Engineer: The target is a putative pre-16S rRNA nuclease from a Chloroflexota bacterium.

Target sequence: MRWLAVDPGDTYIGLAVSDPTGTVVRPLATLKHDSYAASAAKILKAAEEQLAQGIIVGLPLDEEGAVGPQARKASRLAEALRAVSALTIVLHDESLSSREAHRLRRAAGKKKRPRNNTEHAQAAAVILQSYLDEHTPTPTAR

Starting nanobody, numbered sequentially along the chain: QVQLVESGGGLVQVGGSLRLSCVVSGSTISRKSIGWYRQAPGKRREMVADIFSANLTNYAGSVKGRFTISRDNAKKTSYLQMNNVKPEDTGVYYCRLSRYRTYWGQGTQVTVSS

The two are predicted to dock like this:
């Protein structure tokens, strides 16, 4: 199943896509956020062009796992997508990808620098990889 | 030790209803995602429903409108209300609790017969 993943930033939205088997992940693009309805339409167009069968929206819970302002924005984007699409739309808890993402974010350090287009799309790829890792594991660990 | 115990599975007729419960011990469920997954024989485990908080839920398209997930944090319990069940809903249903570490229950069998 091919997935399109969404990093729901305030100003920019990152996109990533899987291959048809849902095994290989690549960054795709960055979109400028507009209204939720307009941004949802752009995301659906990208999903259609990629032949995606489902959309994953990152859910950025706060450090205690609670729903904060960023998570509410992600929820509003998912609602907008669901309103205009029959595709499966999944909110995915980003905390499960946090070890790799934290390492990358800590390496970026104390610079107060806006993400460039590559960084937004890369964040979406991390979200997508996290989702695929959770949904393909065996039930028993050795 | 965190343990998840599913219950409420069994045989149900097409169009019928069933309510699954997942009780968590050894942890609170507040601030954690809890969800239901299912696996039919010869198929991959798939998400059925997830709940992050009272207002944030996910449903597989195949169950939307028929199944309802809920949680009771005080009782450390999640419920899956299955209405208008179909033969495709047959499988082992697993409870999942996650934040930083993922925990799975042992599963409960649901069998839909015509």

Analyst: Every structure and every judgement of binding here is computed, not measured.

Engineer: What's the verdict on p.Ser53Trp + p.Thr57Asp?

Analyst: Unfavourable, with much weaker predicted binding. Both positions lie in the binder's CDR2, where Ser53 has no consistent target contact and Thr57 only grazes the target's Arg82. The candidate has no reliable placement on the target, so I can't separate the effect of the bulky ring from that of the added charge.

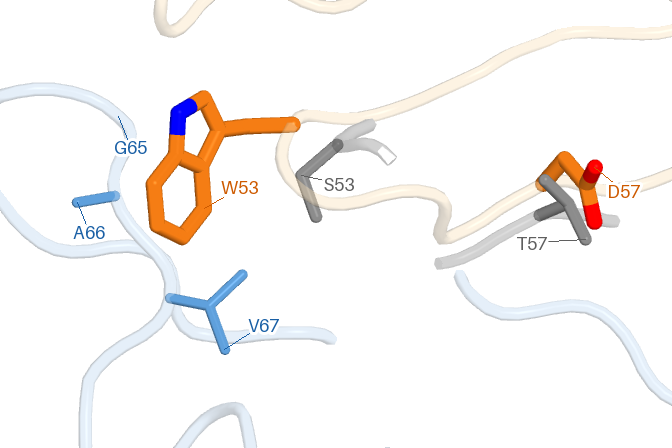
The site of p.Ser53Trp + p.Thr57Asp near target Gly65, Ala66 and Val67, with old side chains gray, new ones orange and target residues blue. Each close-up shows one of several predicted models, with close polar atoms joined by dashes; a bond that most other predictions lack is treated as absent in the text.

Engineer: Does p.Ala54Gly retain, exceed or fall short of the starting design's binding?

Analyst: It exceeds it in the prediction and becomes the template, the design later swaps build on. Ala54 in CDR2 makes no lasting contact, and Gly54 only brushes the target's Val67. The gains lie elsewhere: binder Ser33 hydrogen-bonds to target Asp93, binder Ser53 hydrogen-bonds to the backbone of target Gly65, and binder Arg99 rests against target Ser95. Glycine's flexibility may let the loop settle more closely.

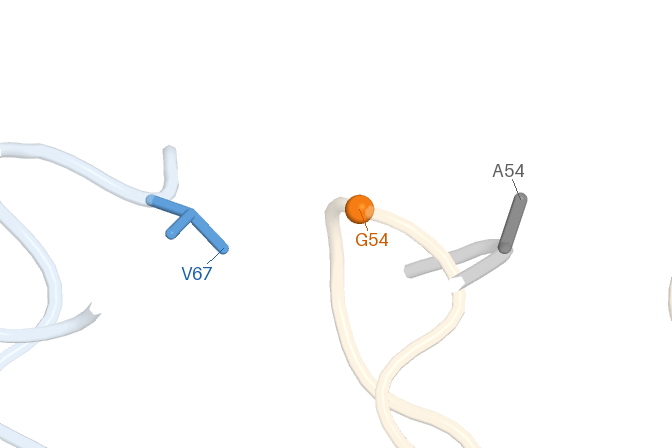
p.Ala54Gly beside target Val67, with the old binder overlaid on the new pose.

Engineer: Does p.Asn58Asp improve complementarity at the interface?

Analyst: No, predicted binding worsens sharply. Asn58 in CDR2 hydrogen-bonds to the target's Arg82 and Leu91 backbone, and lies against Val90 and Leu91. Asp58 forms a salt bridge with Arg82 and keeps the Leu91 contacts, but loses Val90. I infer that placing a charge against this hydrophobic strand costs more than the salt bridge repays.

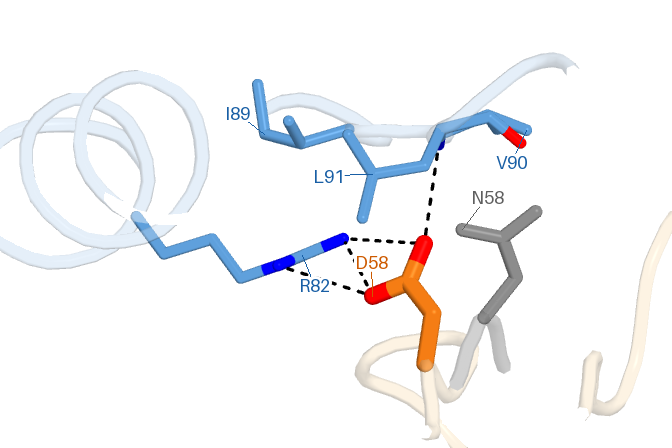
p.Asn58Asp with target Arg82, Ile89, Val90 and Leu91.

Engineer: Does the p.Ser33Asn candidate bind less well than the template?

Analyst: No, it's predicted to bind better, so Asn33 joins Gly54 in the template. Both serine and asparagine at this CDR1 position hydrogen-bond to the target's Asp93. The binder's Arg99 now forms a salt bridge with Asp93 too, while giving up its bond to the target's Glu63 backbone and its packing on Ser95. Binder Phe52 also loses contact with Asp93. The longer amide may organise a better polar network around that carboxylate.

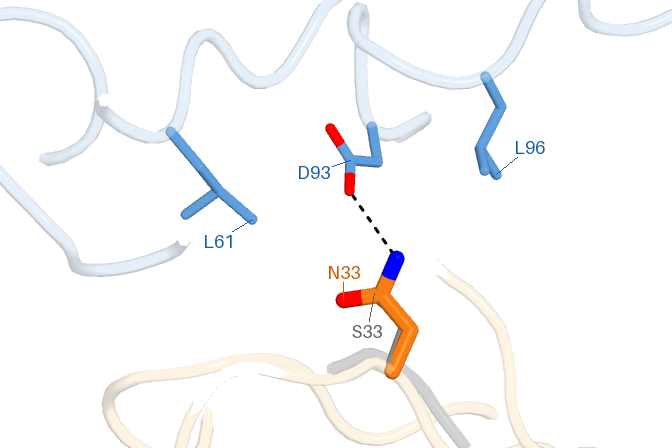
p.Ser33Asn with target Leu61, Asp93 and Leu96.

Engineer: Is p.Ser53Arg + p.Arg99Trp an improvement or a regression?

Analyst: A large predicted regression. In the template, CDR3's Arg99 packs against the target's Leu61 and Gly65, hydrogen-bonds to the Asp62 backbone and to Ser95, and pairs with Asp93. Trp99 merely leans on Ser95 and Leu96. Arg53, replacing the serine that bonds to the Gly65 backbone, takes over the old arginine's partners, but the pose shifts and binder Leu56 leaves target Leu59 and Ser75. Supplying similar contacts from another loop apparently isn't enough, though either swap could be responsible.

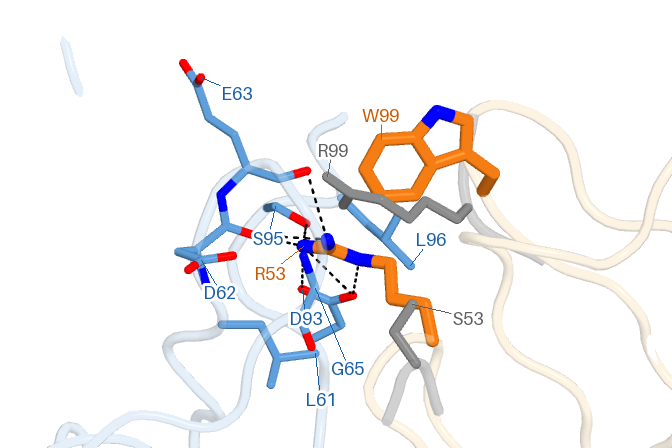
p.Ser53Arg + p.Arg99Trp with target Leu61, Asp62, Gly65, Asp93 and Ser95, the old binder overlaid on the new pose.

Engineer: Is binding worse or better with p.Ser98Asn?

Analyst: Neither; predicted binding is about the same, and the template keeps serine. Ser98 in CDR3 just skims the target's Leu96, whereas Asn98 packs against it and hydrogen-bonds to Glu134. The contacts don't explain why that brings no benefit.

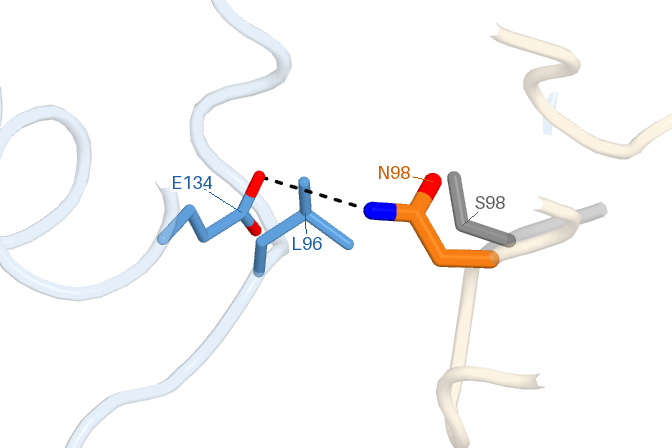
p.Ser98Asn with target Leu96 and Glu134.

Engineer: What's the verdict on p.Gly54Ser + p.Arg99Tyr?

Analyst: Strongly unfavourable in the prediction. No dependable bound arrangement emerges. Tyrosine can't reproduce Arg99's salt bridge with the target's Asp93, and serine restricts the backbone where Gly54 passes target Val67. Either change could matter, and this pair doesn't distinguish them.

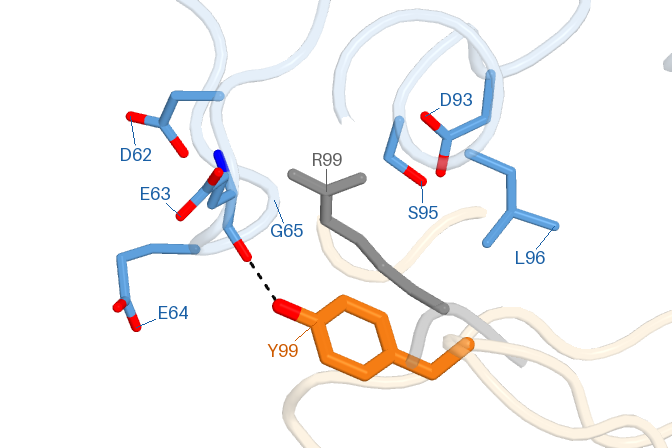
The p.Arg99Tyr swap near target Asp62, Glu63, Asp93 and Ser95.

Engineer: Does p.Ser98Leu retain, exceed or fall short of the template's binding?

Analyst: It's predicted to fall far short. Leucine might seem a natural partner for the target's Leu96, which Ser98 hardly reaches, but the candidate can't be placed with confidence. Since asparagine is tolerated at a similar size, polarity or shape is the likelier issue, perhaps because the target's charged Glu134 is close by.

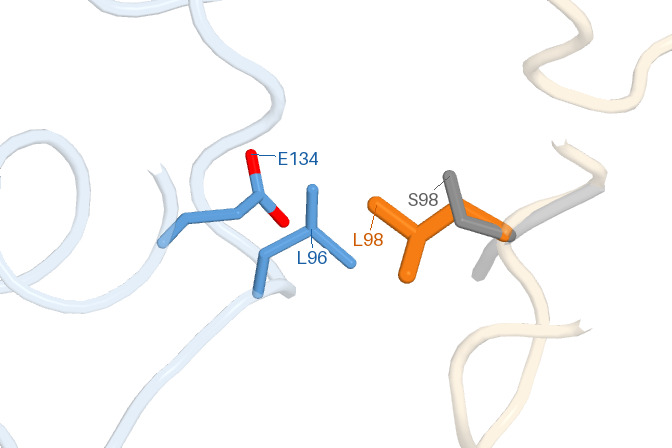
p.Ser98Leu near target Leu96 and Glu134, with the candidate overlaid on the earlier design's pose.

Engineer: Does p.Ser53Thr + p.Arg99Val improve complementarity?

Analyst: No, predicted binding is far worse, with no trustworthy pose. Valine is short and nonpolar, so it can't supply Arg99's bonds to the target's Asp62 backbone, Asp93 and Ser95. Threonine keeps the hydroxyl of Ser53 but adds a methyl near target Gly65. Even that modest swap can't be judged apart from its partner.

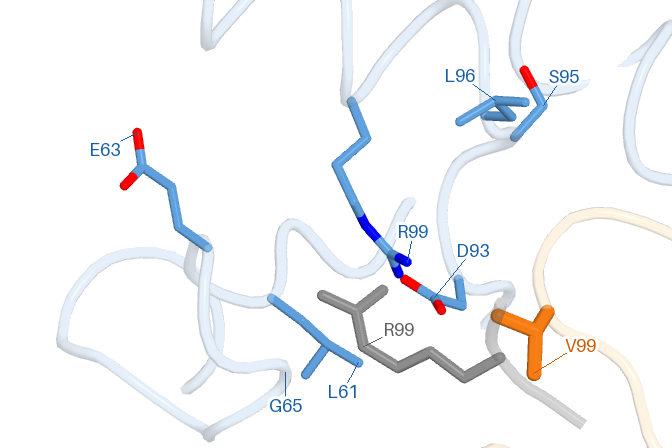
The p.Arg99Val swap near target Leu61, Gly65, Asp93 and Ser95.

Engineer: Does the p.Arg31Tyr candidate bind less well than the template?

Analyst: No, it's expected to bind about as well, and the template stays unchanged. Arg31 in CDR1 lies against the target's Glu64 and Gly65 and forms a salt bridge with Glu64. Tyr31 loses the charge pair but covers both residues plus Ala66. Broader packing may make up for the salt bridge.

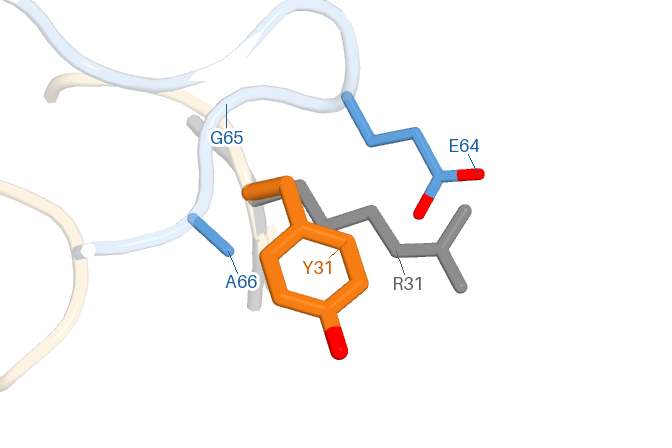
p.Arg31Tyr with target Glu64, Gly65 and Ala66.

Engineer: Is p.Ser53Phe + p.Leu56Lys an improvement or a regression?

Analyst: A steep regression in predicted binding. The template's Ser53 bonds to the target's Gly65 backbone, and its Leu56 nestles against target Leu59, Ser75 and Leu91. Phenylalanine removes the hydroxyl, while lysine brings charge to a mostly greasy patch. Both are plausible liabilities, but there's no credible complex in which to inspect them.

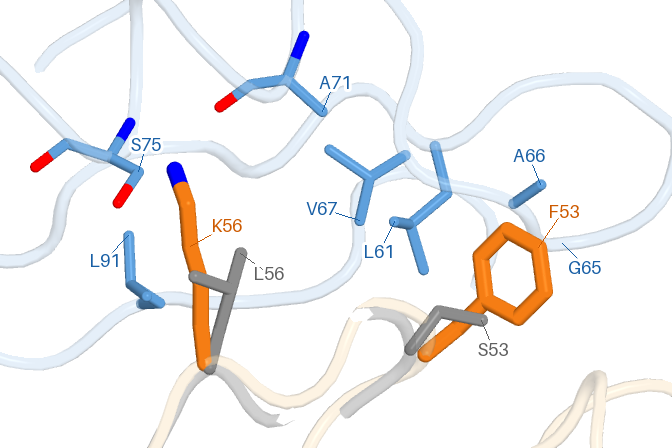
p.Ser53Phe + p.Leu56Lys near target Gly65, Val67, Ser75 and Leu91, with the candidate overlaid on the earlier design's pose.

Engineer: Is binding worse or better with p.Ser53Leu?

Analyst: Much worse, as modelled, and the candidate finds no convincing position on the target. This time the swap at 53 stands alone. Leucine adds bulk and lacks the hydroxyl with which serine can engage the target's Gly65 backbone. I infer that a small polar side chain suits this spot, which also fits the paired swaps here.

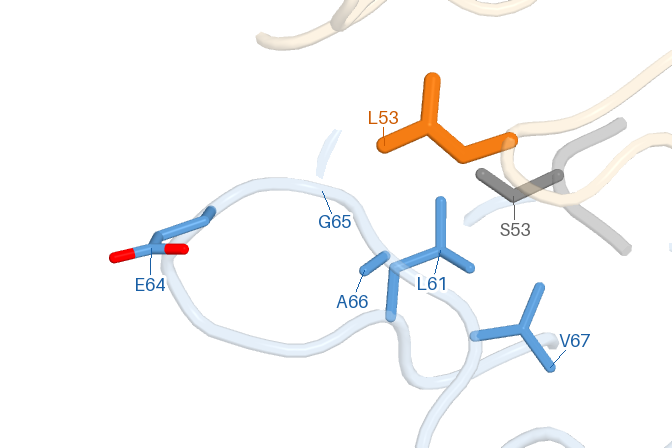
p.Ser53Leu near target Leu61, Glu64, Gly65 and Val67.

Engineer: What's the verdict on p.Asn58Asp, now that the template carries Asn33?

Analyst: Unfavourable again, with far weaker predicted binding. Asp58 pairs with the target's Arg82 and still touches Leu91, but loses Asn58's Val90 contact and, this time, its bond to the Leu91 backbone. Binder Thr57 also loses its backbone bond to Arg82. New contacts elsewhere, such as binder Met47 on target Val90, don't compensate. Negative charge seems poorly suited here in both backgrounds.

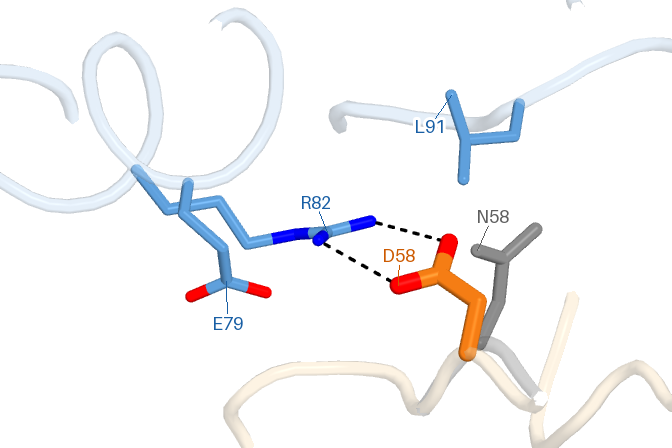
p.Asn58Asp with target Glu79, Arg82 and Leu91, the old binder overlaid on the new pose.

Engineer: Does p.Arg99Gly retain, exceed or fall short of the template's binding?

Analyst: It falls far short in the prediction, leaving no well-defined complex. Glycine removes the side chain that reaches the target's Leu61, Asp62, Gly65, Asp93 and Ser95, and may loosen CDR3 as well. With no second swap involved, this is the clearest sign that Arg99 anchors the interface.

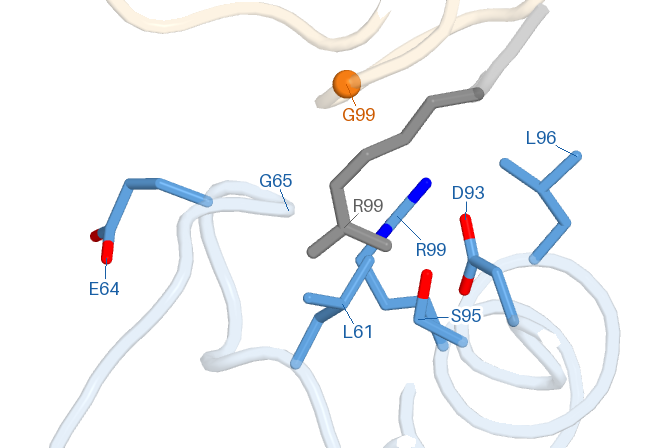
p.Arg99Gly near target Leu61, Gly65, Asp93 and Ser95.

Engineer: Does p.Asn58Trp + p.Arg101Gly improve complementarity?

Analyst: Yes, predicted binding improves, and both swaps enter the template. Trp58 gives up asparagine's hydrogen bonds to the target's Arg82 and Leu91 backbone. Instead it spreads over Ala78, Glu79, Arg82, Ile89 and Leu91, and hydrogen-bonds to the Ile89 backbone. Binder Met47 picks up target Val90 and binder Phe52 regains Asp93, while binder Leu56 leaves Leu59 and Ser75. A broad, uncharged ring plausibly suits this junction of helix and strand. Neither arginine nor glycine at CDR3 position 101 holds a steady target contact, but an indirect effect is possible, so tryptophan can't take sole credit.

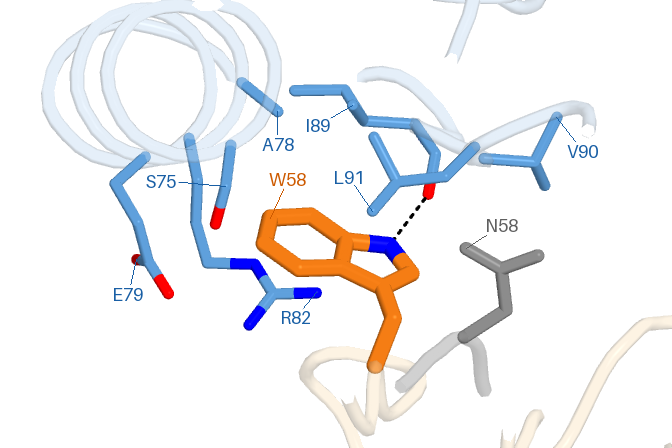
The p.Asn58Trp swap with target Ala78, Glu79, Arg82, Ile89 and Leu91.

Engineer: Which design comes out best overall?

Analyst: The one carrying p.Ser33Asn + p.Ala54Gly + p.Asn58Trp + p.Arg101Gly. Its modelled interface is confident, and its predicted binding is far better than the starting design's.

Final sequence: QVQLVESGGGLVQVGGSLRLSCVVSGSTISRKNIGWYRQAPGKRREMVADIFSGNLTWYAGSVKGRFTISRDNAKKTSYLQMNNVKPEDTGVYYCRLSRYGTYWGQGTQVTVSS

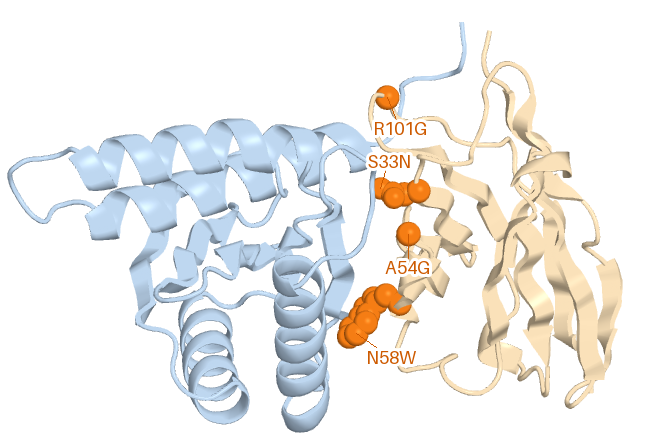
The whole final complex, with the target pale blue, the binder pale orange and side chains that differ from the start as orange spheres.

Engineer: So what does this target want from a binder?

Analyst: The predictions favour a polar anchor beside a hydrophobic patch. The anchor is the target's Asp93, met by the binder's Asn33 and by a long, positive Arg99 that also bonds to Ser95 and the Asp62 and Glu63 backbone. A small polar Ser53 and a flexible Gly54 fit against the target's Gly65.

For packing, they favour binder Phe52 on target Leu59 and Leu91, Leu56 on Val67, and Trp58 between helix and strand, though Trp58 is only seen together with Gly101. Binder Tyr37 and Arg96 engage target His135 and Glu134, but no swap tests them. Binder position 31 accepts arginine or tyrosine, and 98 accepts serine or asparagine.

They argue against replacing the binder's Arg99, adding bulk at 53, putting leucine at 98, or putting aspartate at 58, even with a salt bridge on offer.